Mutations in a minibinder against a HicB-like antitoxin

A methionine sits on a strand of the target, with small residues around it and an acidic helix nearby. This site belongs to a bacterial protein containing a HicB-like antitoxin domain, and the design facing it is a 64-residue minibinder. All structures and binding outcomes here are computed predictions, and none comes from an assay.

Target sequence: MFNDLWNCEMTVRYPALIDGEKGAYGVVFPDMDGVVAMGETIDEAIINAEEALRDYALEMERDNAPLAEPSALEEVSVPGGSMLTSVPLIRLAGKPVRANMMLDADVLDFIDKESTRRKMTRTSYVNWMTRRIAQMGG

Starting binder: MKEIVEELIKFIKENKKSAWALKEVVDRVIEKFEKYPEYEDFVEEVKEAKNYRKLLRALEDFLQ

The two are predicted to dock like this:
Amino acid sequence: MFNDLWNCEMTVRYPALIDGEKGAYGVVFPDMDGVVAMGETIDEAIINAEEALRDYALEMERDNAPLAEPSALEEVSVPGGSMLTSVPLIRLAGKPVRANMMLDADVLDFIDKESTRRKMTRTSYVNWMTRRIAQMGG
Amino acid sequence: MKEIVEELIKFIKENKKSAWALKEVVDRVIEKFEKYPEYEDFVEEVKEAKNYRKLLRALEDFLQ
């Protein structure tokens, strides 16, 4: 029981490779095509990579296409001169957007029981639990 | 000028895992377009496009 709780992770993280030099850093994701970003500093390049990853994930959702599973960090080949990092997929938005989903019946039942117990709407509970899990470092 | 942008779009779509390709496209737009005041907004949009999707969108919008 305790082992199941501590293995639960919300935020998906993808390995990313940073290369370049001051003024011209690039970030690429080995697991995905067309998800690349640039920055003048490493911090800027990572921020831009987070945005690129988020936008890519939204596009895949619109097309009903699956996201690639993240490679394990130890399995990623790191070219000389590159740095390996882990970039979170963060799609938490402040504005509500209407969405239609097909959920497994037992998943929906759990959501409805938990939201009722907490005196929340279904929507509020889903938003709350998602933000909670994301804050756990995913 | 549209032909140049069409070629840049093709180039970036063929290099989807290359951050260097993004930089090359940005540099090429600056080289070819920056000297013309009528393209100032386009050049600034390209300079601000820090990822593949934003850069591709800027190039495609130019052609419309």

Each mutant is made from, and compared with, the parent sequence, meaning the best binder so far.

What does histidine in place of the binder's Arg53 do?

Result: The mutant is predicted to bind worse. Arginine, on helix 4, forms a salt bridge with the target's Glu59. The mutant cannot be placed reliably, but a shorter, mostly neutral histidine would probably struggle to keep that bridge.

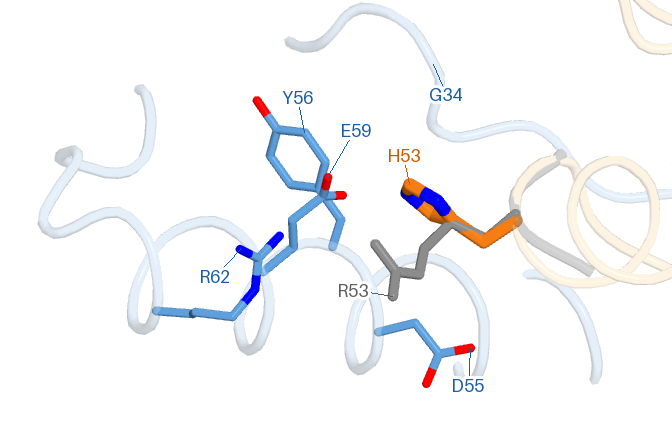
Histidine (orange) in place of Arg53 (gray), with target residues including Tyr56, Glu59 and Arg62 in blue. Dashes in these pictures mark polar contacts in a single prediction; the text goes by what most predictions agree on, which may be fewer bonds.

How does lysine in place of Tyr52, also on helix 4, fare?

Result: It is predicted to be tolerated, without gain. The backbone hydrogen bond to the target's Val36 survives, which may explain the tolerance. Packing shifts from target Gly34 to Val36, and binder Lys16 loses its backbone bond to Gly34.

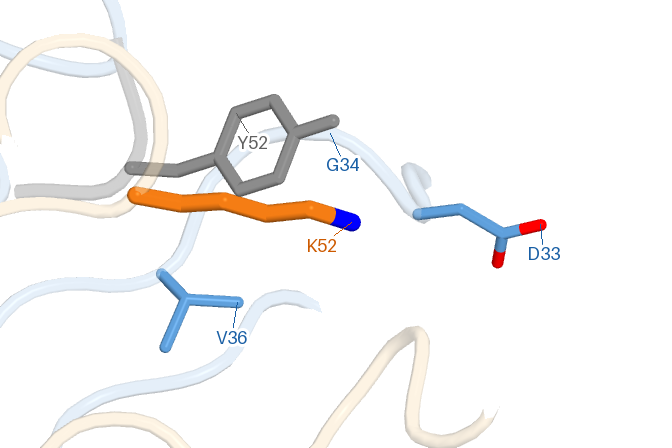
Lysine in place of Tyr52, with target Asp33, Gly34 and Val36.

What about lysine in place of Ser18, in a binder loop?

Result: Predicted binding is about the same. Serine only grazes the target's Val36, and lysine merely brushes Val28 as well.

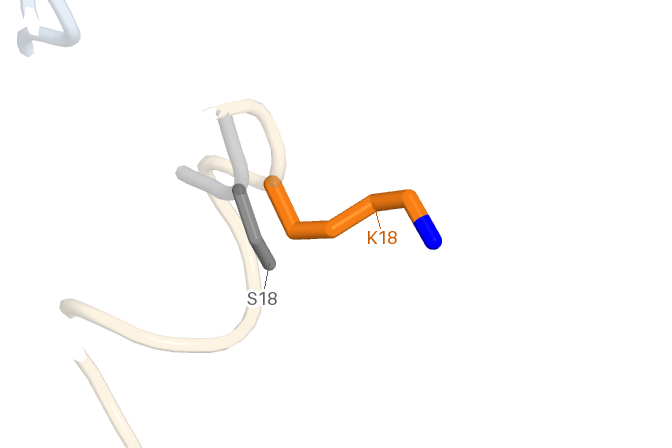
Lysine in place of Ser18, with no target residue near enough to show.

And tyrosine in place of Ser18?

Result: This mutation is predicted to be neutral. Despite its size, the ring makes only glancing contact with the target's Val28 and Val36.

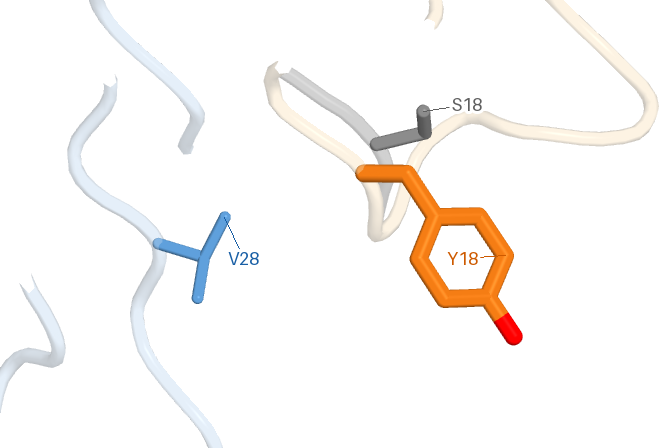
Tyrosine in place of Ser18, with target Val28.

What happens with isoleucine in place of Lys17, in the same loop?

Result: The change is predicted to be damaging. Lysine forms a salt bridge with the target's Asp33 and a hydrogen bond to the backbone of Pro30. Isoleucine's hydrocarbon side chain can make neither, a plausible cause, though the mutant's placement is uncertain.

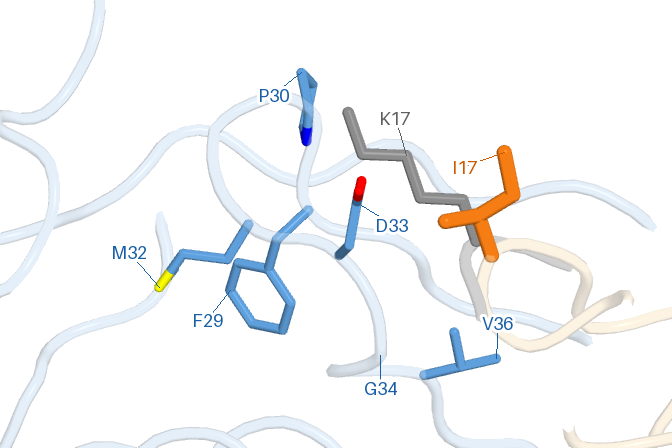
Isoleucine in place of Lys17, with target Pro30, Asp33 and Gly34.

Does valine in place of Ser18 matter?

Result: Valine is predicted to be tolerated, and the parent sequence stays unchanged. Like serine, it hardly reaches the target's Val36, suggesting that this position contributes little.

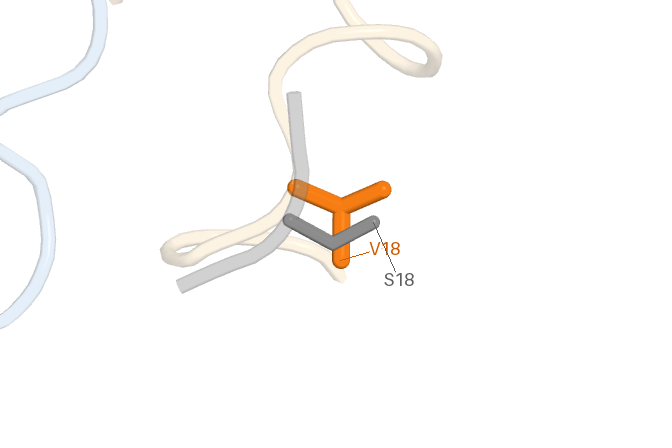
Valine in place of Ser18, with no target residue within drawing range.

How does asparagine in place of Lys17 fare?

Result: This mutant is predicted to bind better and becomes the parent sequence. The salt bridge and the bond to target Pro30 give way to hydrogen bonds with Asp33 and the backbone of Gly34, while binder Lys16 loses its own bond to Gly34. A short amide seems to suit this target loop better than a long, charged chain.

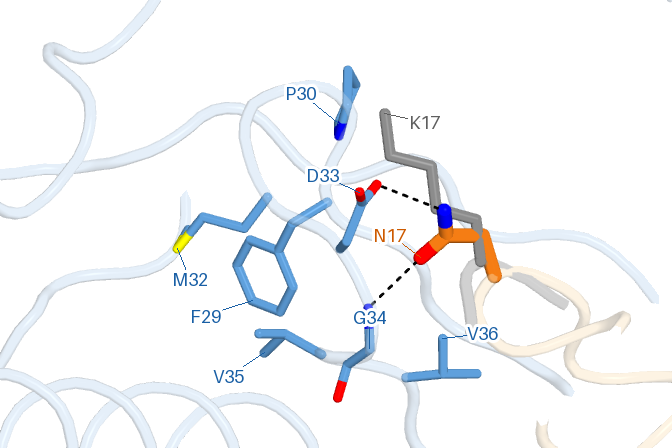
Asparagine in place of Lys17, with target Pro30, Asp33 and Gly34.

What does asparagine in place of Lys50, in another binder loop, do?

Result: It is predicted to be damaging. Both residues bond backbone to backbone with the target's Met38 and rest against Asn48, and asparagine even adds a hydrogen bond to Asn48. The contacts do not explain the loss.

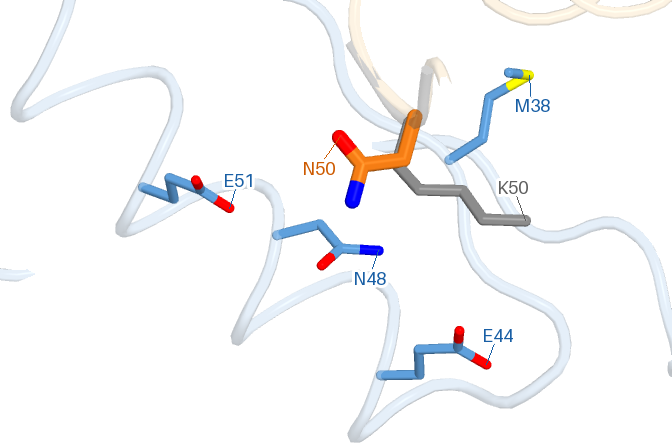
Asparagine in place of Lys50, with target Met38, Glu44, Asn48 and Glu51.

What about tyrosine in place of Lys23, on helix 2?

Result: The mutation is predicted to be strongly advantageous and is carried forward. Lysine lies against only Ala24 of the target. Tyrosine also packs against Tyr25 and Met38 and hydrogen-bonds to the backbone of Tyr25 and Gly39. Its ring probably covers nonpolar surface while positioning the hydroxyl for those bonds.

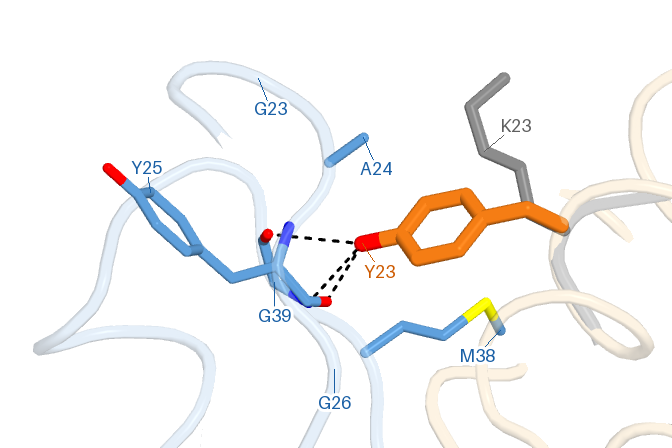
Tyrosine in place of Lys23, with target Ala24, Tyr25, Met38 and Gly39.

Does threonine in place of the loop residue Lys16 matter?

Result: Computed binding is essentially unchanged, so lysine stays. Threonine trades packing against the target's Asp33 for a hydrogen bond and restores the backbone bond to Gly34. Extra hydrogen bonds need not pay, perhaps because they replace bonds to water.

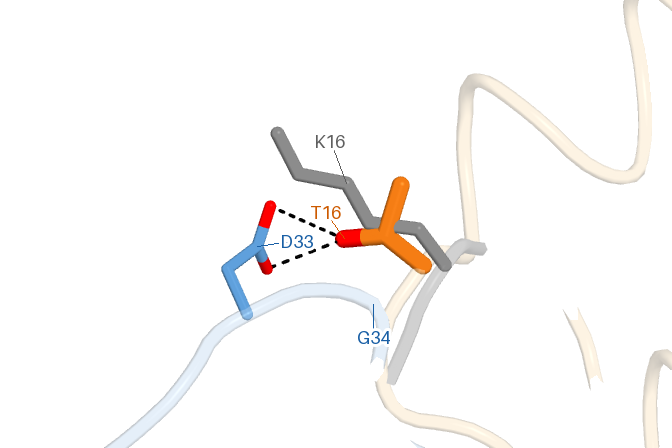
Threonine in place of Lys16, with target Asp33 and Gly34.

What happens with tyrosine in place of Asn17?

Result: The mutant is predicted to bind worse. Tyrosine still touches and hydrogen-bonds to the target's Asp33, but loses the bond to the Gly34 backbone. Binder Lys16 regains its bond there, which apparently does not compensate.

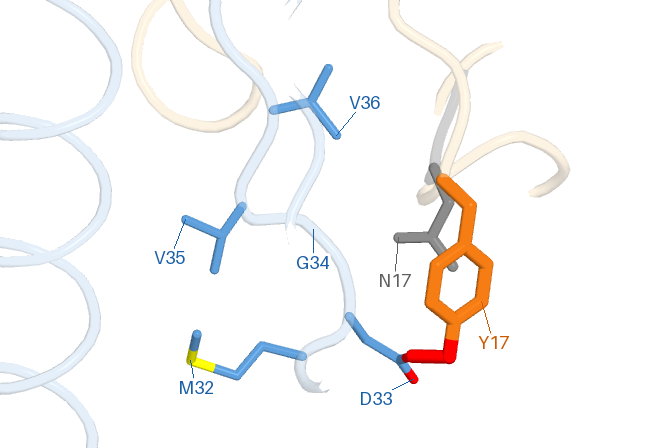
Tyrosine in place of Asn17, with target Asp33, Gly34 and Val36.

How does leucine in place of Tyr23 fare?

Result: Leucine is predicted to be severely damaging. It keeps contact with the target's Ala24 and Met38, but loses the packing against Tyr25 and the hydrogen bonds to the backbone. Hydrophobic character alone appears insufficient here.

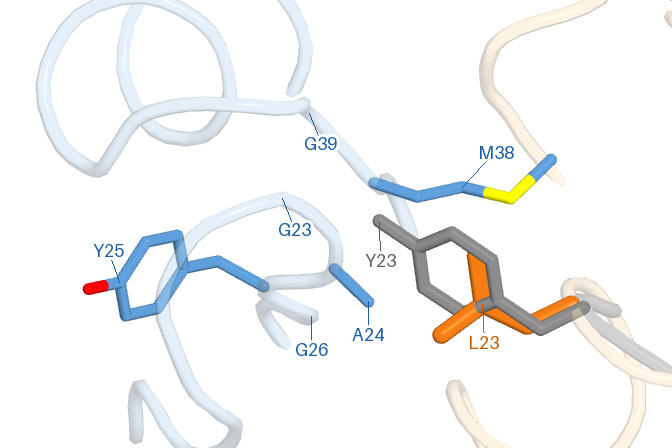
Leucine in place of Tyr23, with target Ala24, Tyr25, Met38 and Gly39.

What does valine in place of Leu22, on helix 2, do?

Result: This mutant is predicted to bind worse. Both side chains sit against the target's Val36 and Met38, so the contacts offer no clear cause. The shorter valine may fill the space less well, and it generally favors helices less.

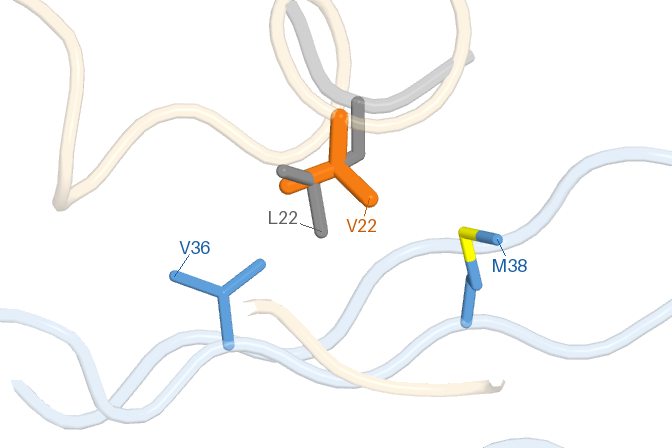
Valine in place of Leu22, with target Val36 and Met38.

And methionine in place of Tyr23?

Result: It is predicted to be damaging, though less so than leucine. Methionine preserves packing against the target's Ala24, Tyr25 and Met38, and binder Lys16 gains contact with target Gly34, but tyrosine's hydrogen bonds vanish. The series suggests that both the broad packing and the hydroxyl count.

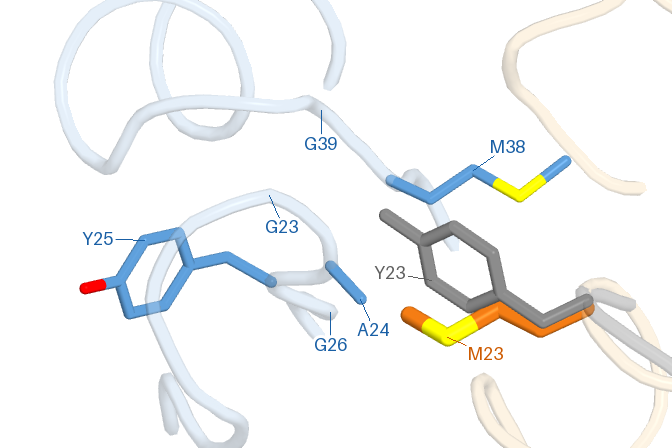
Methionine in place of Tyr23, with target Ala24, Tyr25, Met38 and Gly39.

What about tyrosine in place of Asn51, in the loop before helix 4?

Result: The mutation is predicted to be advantageous and joins the parent sequence. Asparagine touches the target's Ala37 and Ala52. Tyrosine keeps those contacts, extends to Glu51 and Asp55 on the target's helix, and hydrogen-bonds to Asp55. Binder Arg57 also gains a salt bridge with Asp55, so part of the benefit may be indirect.

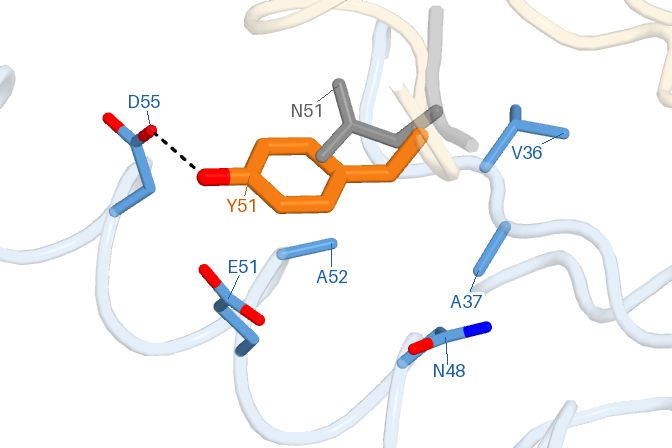
Tyrosine in place of Asn51, with target Ala37, Glu51, Ala52 and Asp55.

What happens with arginine in place of Tyr51?

Result: The mutant is predicted to bind far worse. No dependable model of its complex emerges. Although the target's Glu51 and Asp55 are acidic, the surface at Ala37 and Ala52 that tyrosine covers may be a poor place for a charge.

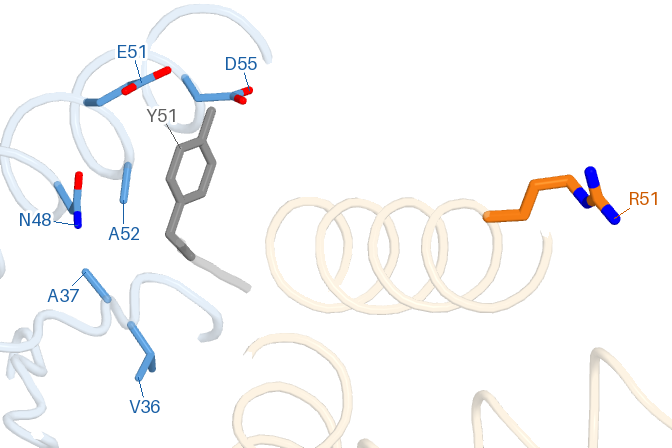
Arginine in place of Tyr51, laid onto the parent's pose, with target Ala37, Glu51, Ala52 and Asp55.

Does leucine in place of Arg57, on helix 4, matter?

Result: It is predicted to be highly damaging. Leucine cannot form arginine's salt bridge with the target's Asp55. That pairing is probably important, although the mutant's position on the target is too uncertain to inspect.

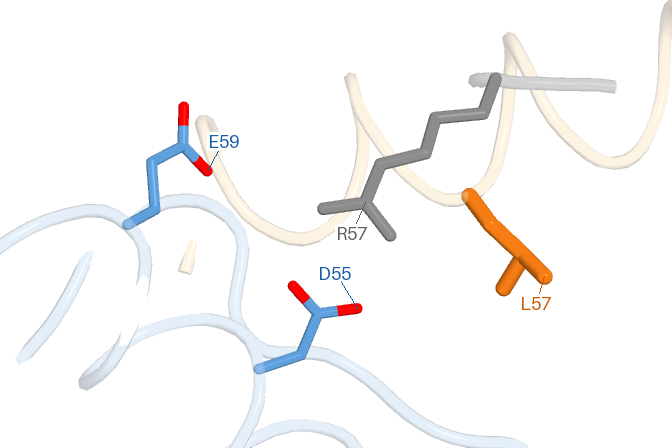
Leucine in place of Arg57, laid onto the parent's pose, with target Asp55 and Glu59.

How does lysine in place of Tyr51 fare?

Result: This mutant is predicted to bind much worse. Its contacts cannot be assigned with confidence. As with arginine, a flexible positive chain seems no substitute for a ring that covers the target's alanines and bonds to Asp55.

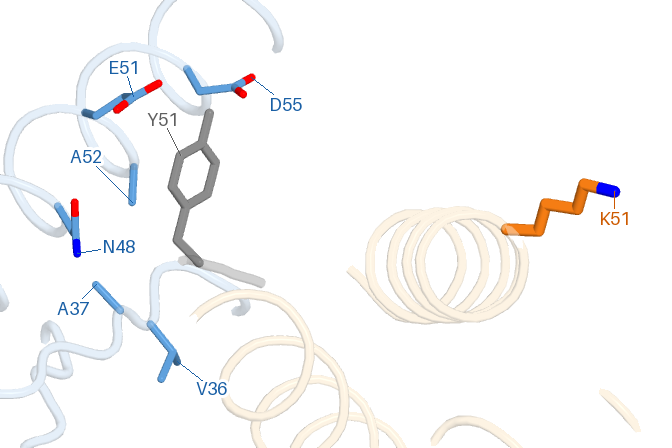
Lysine in place of Tyr51, laid onto the parent's pose, with target Ala37, Glu51, Ala52 and Asp55.

The best design overall carries Asn17, Tyr23 and Tyr51. It is predicted to bind far better than the starting binder, and its interface is modelled with confidence.

Final binder: MKEIVEELIKFIKENKNSAWALYEVVDRVIEKFEKYPEYEDFVEEVKEAKYYRKLLRALEDFLQ

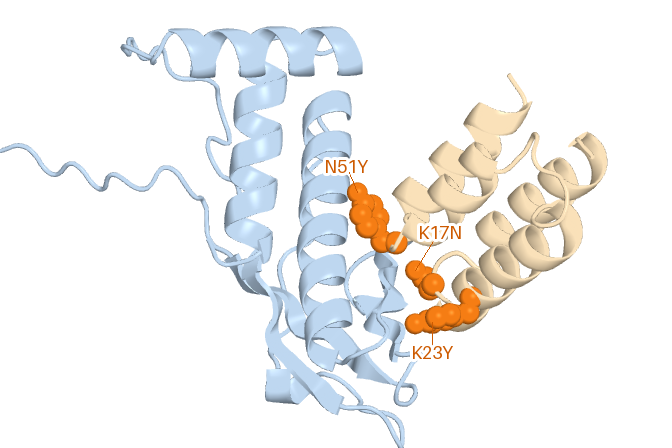
The whole final complex, with the target pale blue, the binder pale orange and the mutated side chains as orange spheres.

What does this target want from a binder? The predictions favor tyrosines that both pack and hydrogen-bond, at binder position 23 beside the target's Tyr25 and Met38, and at position 51 between its Ala37 and Asp55. They also favor leucine at 22 against target Val36 and Met38, a compact, polar asparagine at 17 for target Asp33 and Gly34, and arginines at 53 and 57 to pair with target Glu59 and Asp55. Binder positions 50 and 52 hold the target's strand through backbone bonds, with lysine preferred to asparagine at 50.

Binder positions 16, 18 and 52 tolerate the substitutions tried. The predictions argue against nonpolar or bulky residues at 17, valine at 22, giving up the tyrosine at 23, a positive charge at 51, and removing the positive charge at 53 or 57.